# Side-chain changes in a minibinder against molybdenum cofactor guanylyltransferase

The target is a molybdenum cofactor guanylyltransferase from Parvularculaceae. Its binding site combines a helix rich in aromatic residues, a short strand and neighbouring loops, one of which carries several charges.

Target sequence: MRIAVILSGGKASRMGGADKGALELNGKRLIDIVIDRLAPQADQVLISGPRNYETGLVNVPDRRDGPAGPAGGLWSALAWIQYNYPAETVGFFTAPVDGPFLLSDLCERLHASEKSSVAKDEAGLHPTFAWWRIEDLDTAFNEIVVNEGVSLKSLAKAAAAKEVSFPGDHYFRNINTPEDLAAAEAEGARL

Starting 64-residue minibinder: LSPKQEKKLKKATRQLNFEARMDIKLLRKQMKNASGEDRKKYKKEFISDMKKHLKNFLDVVDSL

Predicted complex (target, then binder):
């Protein structure tokens, strides 16, 4: 079973009062764009975060016993997947809600190495776009949960994740600001 | 219930069961070597968390 988890975040993704999943790009919510790109390449799509955005998808809020930051979303998703699908998968894919330009074959490209993997392109490392083996995450969280505050980059290092290279700097762009939205909408007119 | 309402209830039930099991697991782990003051704190947190999960479930039931 192929499971994809959309990182809509918890507390950090709502800084400044804006919910990134509800932001619209060309009249479509970011959460809906990411769902539409992931659903054809996964058997199950989950939302990591406090809302399901009326999508009918399962959403898994951050648990209080997990680490702070984006790693808390992975902690809670891992626990949910292990509880509901204990023998049905060996890992799960992640993509952030603010990364709507992801490839239609992202999951296949990330899974090619049979190890945990994170996306890399000309702009750098993008650990929110990843394949996480359950066994690698269990090991990494045992090493890291002893310490406060965990970045996805640190988690990927502890998981011994492989870097998977992608061309250019387009596919893993984040939409963080109204200016990013405006720029993305202007670029969309060229396609 | 309609098929849509049945799916909604089933999803909410699954979520409640998951959260309760994880909260019980956490409480058992925390209590294993805890002192008297820490035990009081962990029990209070568990009760608060369980009330939140039940409220979320009941809100779904109320919306059916």
């Amino acid at each position: 079973m192929r499971i994809a988890v959309i990182l809509s975040g918890g507390k950090a993704s709502r800084m400044g009062g804006a919910d990134k999943g509800a932001l619209e790009l060309n009249g479509k919510r970011l959460i809906d764009i990411v769902i539409d790109r992931l659903a054809p390449q996964a058997d199950q799509v989950l939302i990591s975060g406090p809302r399901n955005y009326e999508t009918g998808l399962v959403n898994v809020p951050d648990r209080r016993d997990g680490p702070a930051g984006p790693a808390g979303g992975l902690w809670s998703a891992l626990a949910w997947i292990q509880y509901n699908y204990p023998a049905e998968t060996v890992g799960f894919f992640t993509a952030p809600v603010d990364g709507p330009f992801l490839l239609s074959d992202l999951c296949e490209r990330l899974h090619a190495s049979e190890k945990s993997s994170v996306a890399k392109d000309e702009a750098g490392l993008h650990p929110t776009f990843a394949w996480w083996r359950i066994e690698d995450l269990d090991t990494a969280f045992n090493e890291i949960v002893v310490n406060e505050g965990v970045s996805l980059k640190s988690l990927a290092k502890a998981a011994a994740a492989k870097e998977v290279s992608f061309p250019g700097d387009h596919y893993f762009r984040n939409i963080n600001t109204p200016e990013d939205l405006a720029a993305a909408e202007a670029e969309g007119a060229r396609l | 219930l309609s098929p849509k309402q049945e799916k909604k209830l089933k999803k909410a039930t699954r979520q409640l069961n998951f959260e309760a099991r994880m909260d019980i697991k956490l409480l058992r782990k925390q209590m294993k070597n805890a002192s008297g003051e820490d035990r009081k704190k962990y029990k209070k947190e568990f009760i608060s968390d369980m009330k939140k999960h039940l409220k979320n479930f009941l809100d779904v039931v109320d919306s059916l």

In the starting design, the binder's first helix runs past the target's strand at Val58 and its helix at Ala79, Trp80 and Tyr83, reaching loop residues Arg63 and Asp65. The binder's second helix meets target Arg64. Every binder residue discussed here is numbered below 50, and every target residue above 50.

All structures, and all judgements of whether a change helps, harms or preserves binding, come from computation rather than measurement. Each step alters the best design so far, called the parent, and its changes are carried forward only if predicted binding is stronger.

## Lys11 to Met and Phe18 to Glu

Changing Lys11 to Met and Phe18 to Glu makes predicted binding far weaker. In the parent, Lys11 hydrogen-bonds to the target backbone at Gly56 and Leu57 and lies against Val58, while Phe18 nestles among Ala79, Trp80 and Tyr83. The variant cannot be placed reliably. Losing the hydrogen bonds and putting a charge in a hydrophobic patch could both contribute.

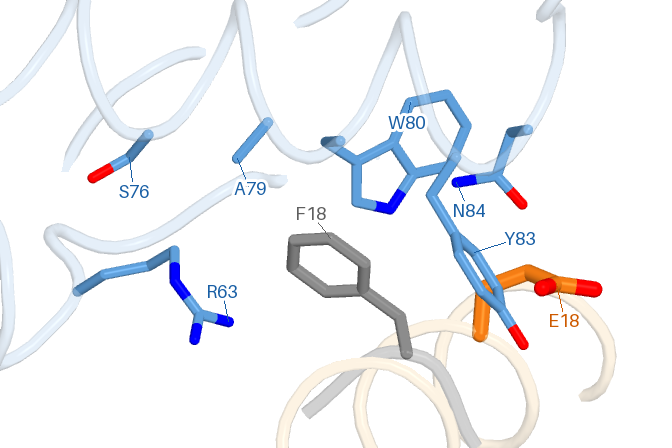
Phe18 to Glu near target Ala79, Trp80 and Tyr83, with the old side chain gray, the new one orange and target residues blue. These views use one predicted model apiece and draw its polar contacts as dashes; the text goes by what most predictions agree on, which may be fewer bonds.

## Arg21 to Val and Met22 to Arg

Computed binding goes down sharply with Arg21 to Val and Met22 to Arg. The original residues rest on target Tyr83 and Arg63, respectively, and the new pair yields no dependable pose. Valine may be too short to reach the tyrosine, and Arg22 may repel Arg63.

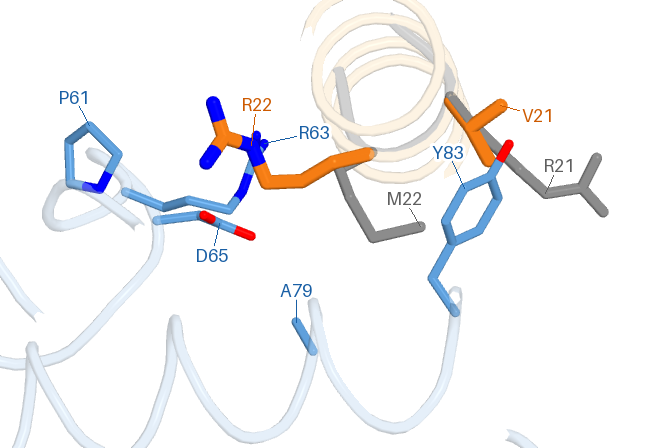
Arg21 to Val and Met22 to Arg, laid onto the parent's pose, with target Arg63, Ala79 and Tyr83.

## Lys11 to Arg and Asp23 to Glu

Lys11 to Arg with Asp23 to Glu is computed to be highly unfavorable. The parent uses Lys11 to engage the target backbone and Asp23 for a salt bridge with Arg63; the variant's contacts are uncertain. Both charges are preserved, which suggests that length or shape matters at one or both positions.

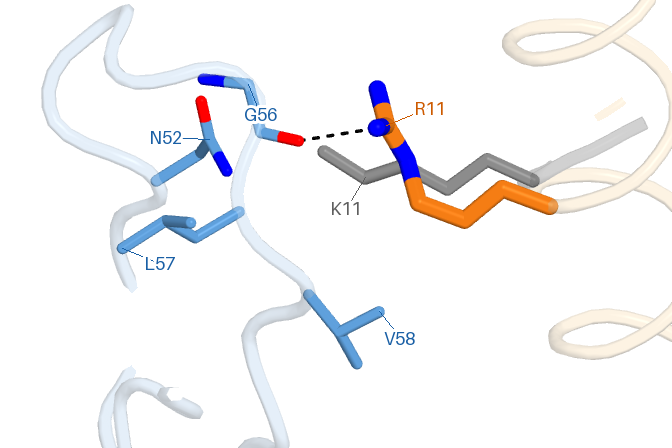
Lys11 to Arg beside target Gly56, Leu57 and Val58.

## Phe18 to Trp

With Phe18 to Trp alone, predicted binding is weaker. No trustworthy pose emerges, but the larger indole probably fits poorly where the phenyl ring meets target Ala79, Trp80 and Tyr83. Being aromatic appears not to be enough.

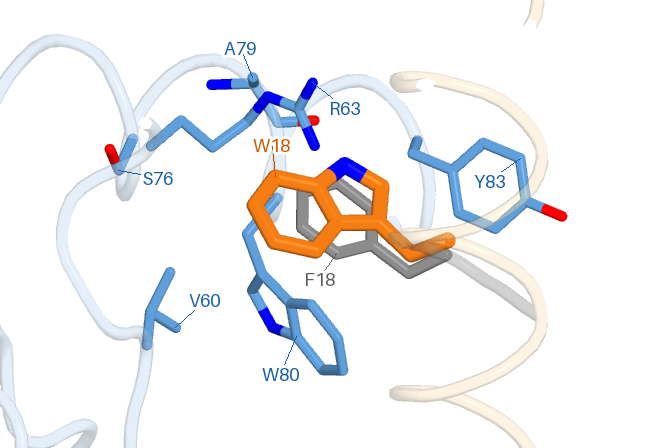
Phe18 to Trp among target Ala79, Trp80 and Tyr83.

## Phe18 to Met and Glu45 to Arg

This step pairs Phe18 to Met with Glu45 to Arg, and computed binding goes far down. One change removes the ring facing the target helix. The other reverses a charge on the binder's second helix that pairs with target Arg64. Either could account for the loss, and the new arrangement is unresolved.

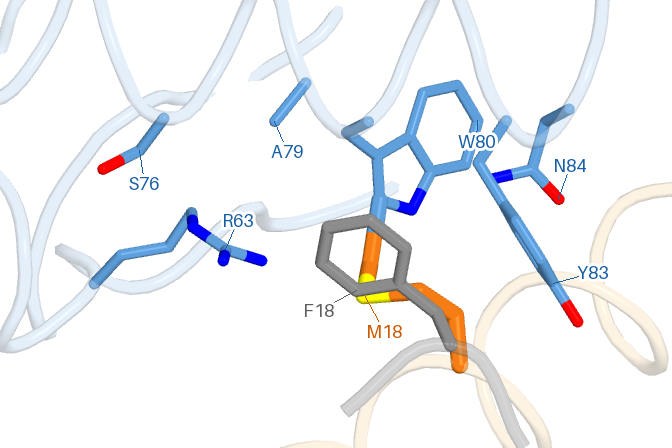
Phe18 to Met with target Ala79, Trp80 and Tyr83.

## Arg21 to His

Predicted binding is much stronger after Arg21 to His, and this variant becomes the parent. Both side chains lie against target Tyr83, so the contact alone does not explain the gain. A compact imidazole may suit the tyrosine ring while giving up less flexibility than arginine. Shedding a positive charge may also help at a site bearing Arg63 and Arg64.

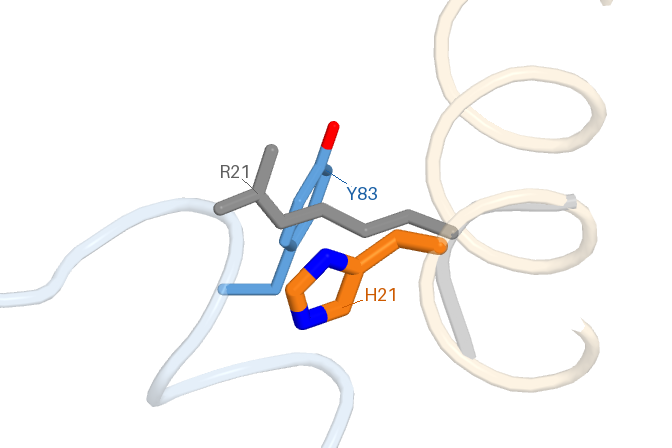
Arg21 to His next to target Tyr83.

## Gln15 to Thr and His21 to Met

Together, Gln15 to Thr and His21 to Met are computed to be unfavorable. Gln15 grazes target Asn59, Pro61 and Trp80, whereas threonine only brushes Trp80. Met21 still meets Tyr83, but Phe18 loses a contact with Arg63 present in the parent. The cost could come from removing the histidine ring or from placing a β-branched residue in a helix.

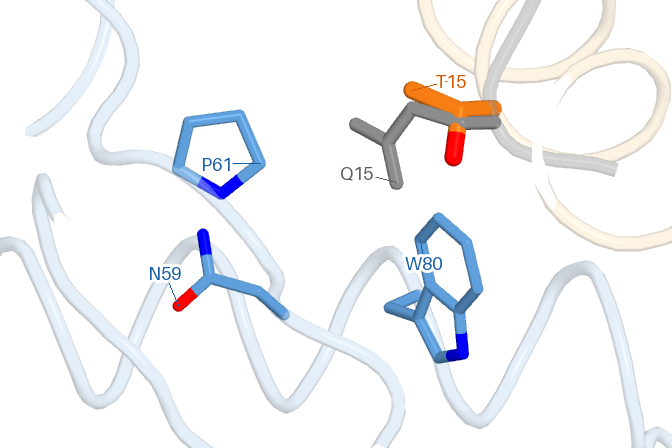
Gln15 to Thr near target Asn59, Pro61 and Trp80.

## Asn17 to Gly and Leu26 to Val

Computed binding goes down when Asn17 to Gly accompanies Leu26 to Val. The contacts offer little explanation, since position 17 still skims target Tyr83 and position 26 still rests on Asp65. Both new residues favor helices less than those they replace, so the binder's first helix may be less stable.

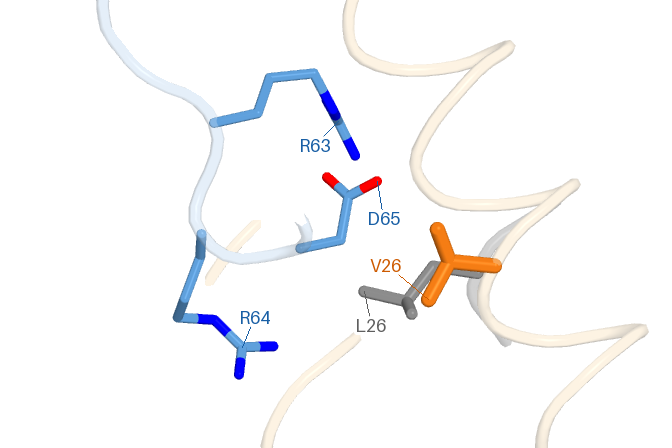
Leu26 to Val beside target Arg63, Arg64 and Asp65.

## Phe18 to Met

On its own, Phe18 to Met leaves predicted binding far weaker. The parent's ring contacts target Arg63, Ala79, Trp80 and Tyr83, while the variant has no well-defined placement. Methionine is hydrophobic but flexible, and presumably cannot supply the same flat surface. In this parent, it is damaging even without the charge reversal at position 45.

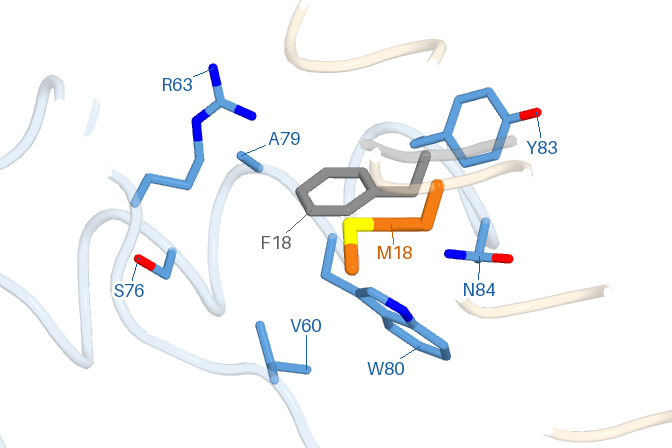
Phe18 to Met among target Arg63, Ala79, Trp80 and Tyr83.

## Phe18 to Val

Phe18 to Val is computed to be strongly unfavorable. The complex cannot be modelled with confidence, but a short, branched side chain would probably leave a gap beside target Trp80 and Tyr83. Taken with tryptophan and methionine, this points to a need for phenylalanine's particular size and shape.

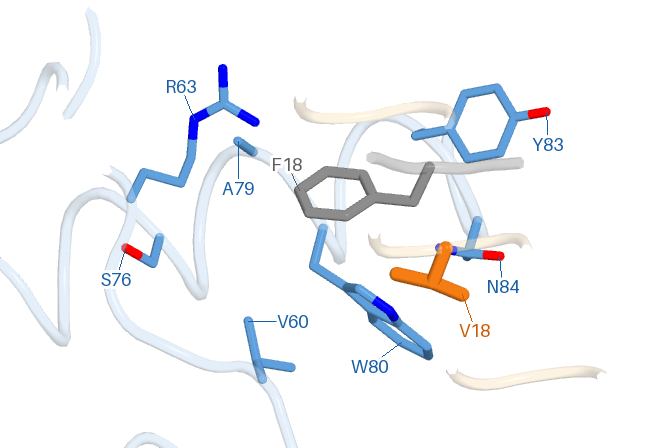
Phe18 to Val with target Arg63, Ala79, Trp80 and Tyr83.

## Met22 to Trp

Changing Met22 to Trp sends computed binding steeply down. Methionine fits against target Arg63, Trp75 and Ala79. Tryptophan keeps Arg63 and Ala79 and adds a hydrogen bond to the Ala79 backbone, but loses Trp75. The rigid indole may be unable to follow methionine's slender path, a loss that the added hydrogen bond apparently does not repay.

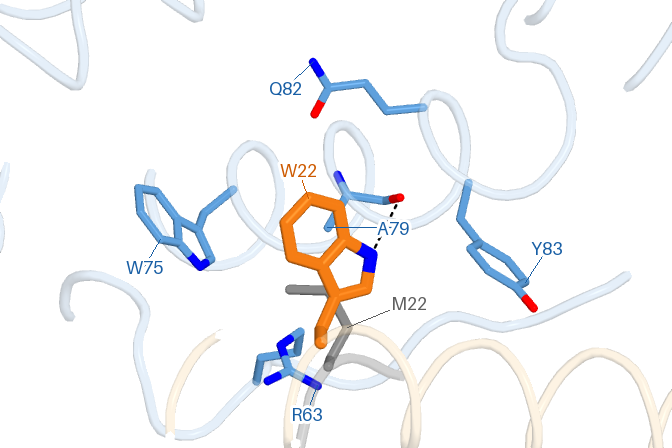
Met22 to Trp near target Arg63, Trp75 and Ala79.

## Glu45 to Gln

Predicted binding is essentially unchanged by Glu45 to Gln, so the parent keeps glutamate. The similarly shaped amide still lies along target Arg64 but gives up the salt bridge. That bridge seems dispensable, perhaps because binder Asp49 also pairs with this arginine.

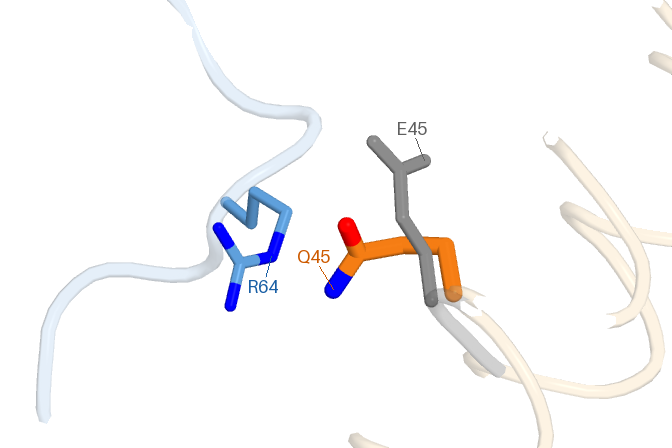
Glu45 to Gln beside target Arg64.

## Arg14 to Ser

Arg14 to Ser is computed to be roughly neutral and is not retained. In the parent, arginine leans on target Trp80 and hydrogen-bonds to Tyr85, whereas serine makes only glancing contact with Trp80. The arginine's interactions may barely offset the cost of ordering and partly desolvating a long, charged side chain.

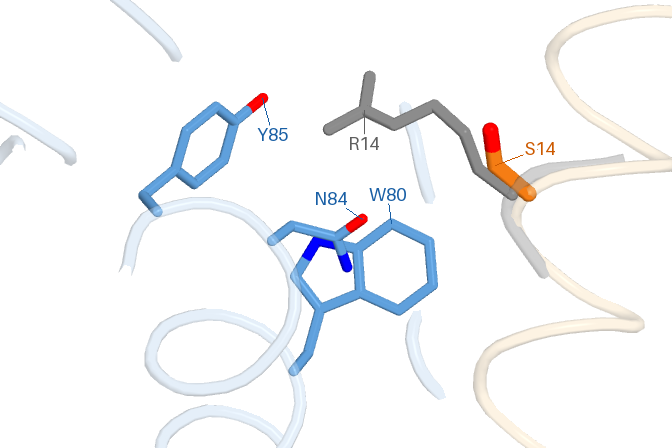
Arg14 to Ser with target Trp80, Asn84 and Tyr85.

## Lys11 to Gln

Computed binding goes up with Lys11 to Gln, which joins His21 in the parent. Before this step, Lys11 contacts target Val58 without the backbone hydrogen bonds seen in the starting design. Glutamine keeps the Val58 contact and hydrogen-bonds to the Gly56 backbone. Its neutral amide plausibly reaches that backbone at a lower desolvation cost than a charged group.

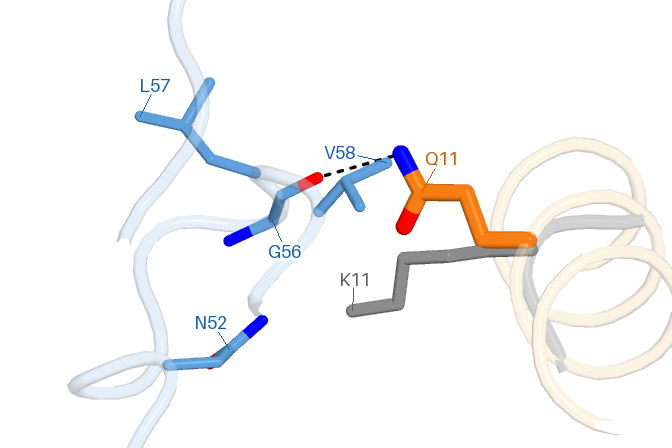
Lys11 to Gln beside target Gly56, Leu57 and Val58.

## Asp49 to Ser

After Asp49 to Ser, predicted binding stays about level, and aspartate remains. A hydrogen bond from serine replaces the packing and salt bridge with target Arg64. Binder Glu45 also loses its hold on Arg64, while binder Asp23 gains a salt bridge to it. The arginine seems able to switch acidic partners, which may cushion the change.

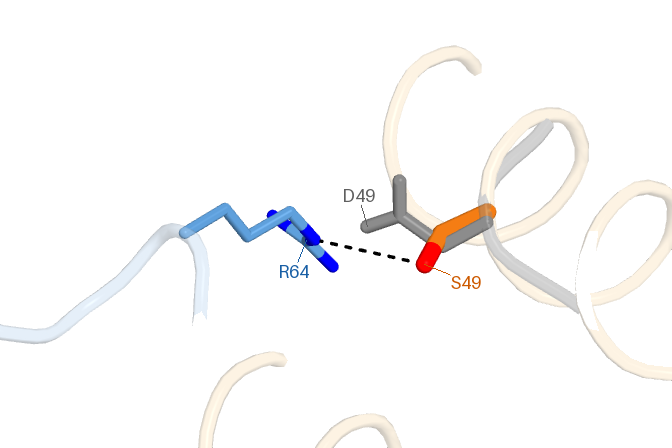
Asp49 to Ser next to target Arg64.

## Gln15 to Leu and Phe18 to Ile

Combining Gln15 to Leu with Phe18 to Ile makes predicted binding much weaker. The parent's Gln15 is only lightly engaged, while Phe18 is well seated against the target helix; the variant gives no credible pose. Earlier steps make loss of the ring the likelier cause, although leucine's own effect is unknown.

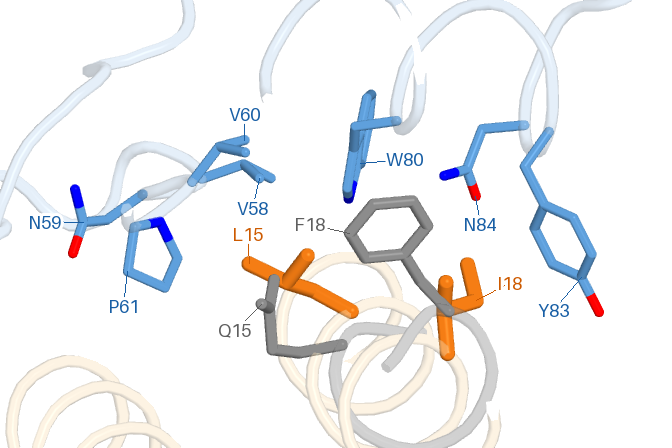
Gln15 to Leu and Phe18 to Ile near target Val60, Trp80 and Tyr83.

## Gln15 to Met and Glu19 to Gln

Gln15 to Met with Glu19 to Gln is computed to be favorable, and both changes are kept. Methionine settles against target Val60 and Trp80, where glutamine makes only marginal contacts. Gln19 exchanges a salt bridge with Arg63 for a hydrogen bond. Elsewhere, packing is lost between Arg14 and Trp80 and between Asp49 and Arg64. Filling the hydrophobic space between the target's strand and helix is a plausible source of the gain, but neither change is tested alone.

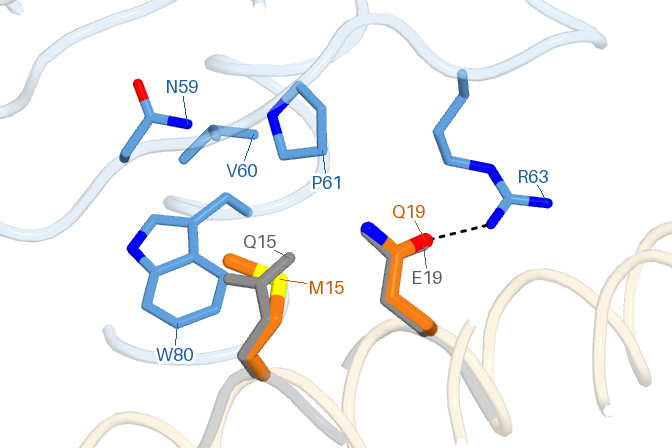
Gln15 to Met and Glu19 to Gln with target Val60, Arg63 and Trp80.

## The final design and what the predictions favor

The best design carries Lys11 to Gln, Gln15 to Met, Glu19 to Gln and Arg21 to His. Its predicted binding is far stronger than that of the starting design, and its interface is modelled with confidence.

Final sequence: LSPKQEKKLKQATRMLNFQAHMDIKLLRKQMKNASGEDRKKYKKEFISDMKKHLKNFLDVVDSL

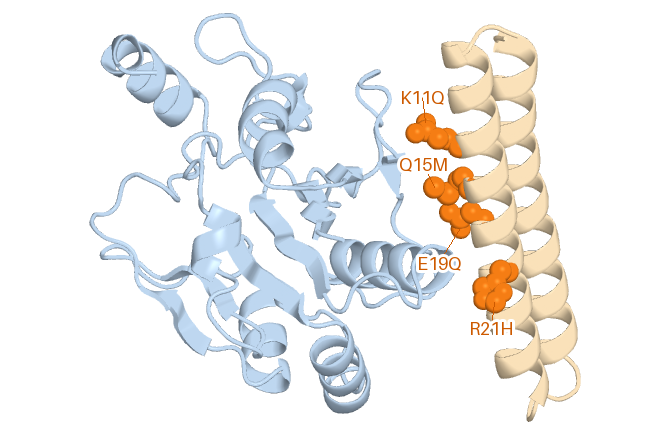
The whole final complex, with the target pale blue, the binder pale orange and side chains that differ from the start as orange spheres.

The predictions favor a closely fitted core against the target's aromatic helix: Phe18 against Ala79, Trp80 and Tyr83, a compact His21 on Tyr83, and a flexible Met22 reaching Arg63, Trp75 and Ala79. Toward the strand, they favor a neutral amide at position 11 for the Gly56 backbone. Hydrophobic Met15, against Val60 and Trp80, is favored as a pair with polar Gln19, which hydrogen-bonds to Arg63.

Along the target's charged loop, the best design keeps Asp23 for Arg63, Leu26 against Asp65, and Glu45 and Asp49 for Arg64. Positions 14, 45 and 49 each tolerate a neutral polar replacement individually, whereas positions 23 and 26 are varied only in unfavorable pairs, leaving their separate needs uncertain.

The predictions argue most clearly against replacing Phe18 or putting bulky tryptophan at position 22. More tentatively, since the evidence comes from paired changes, they disfavor new positive charges facing Arg63 and Arg64, and glycine or β-branched substitutions in the binder's first helix.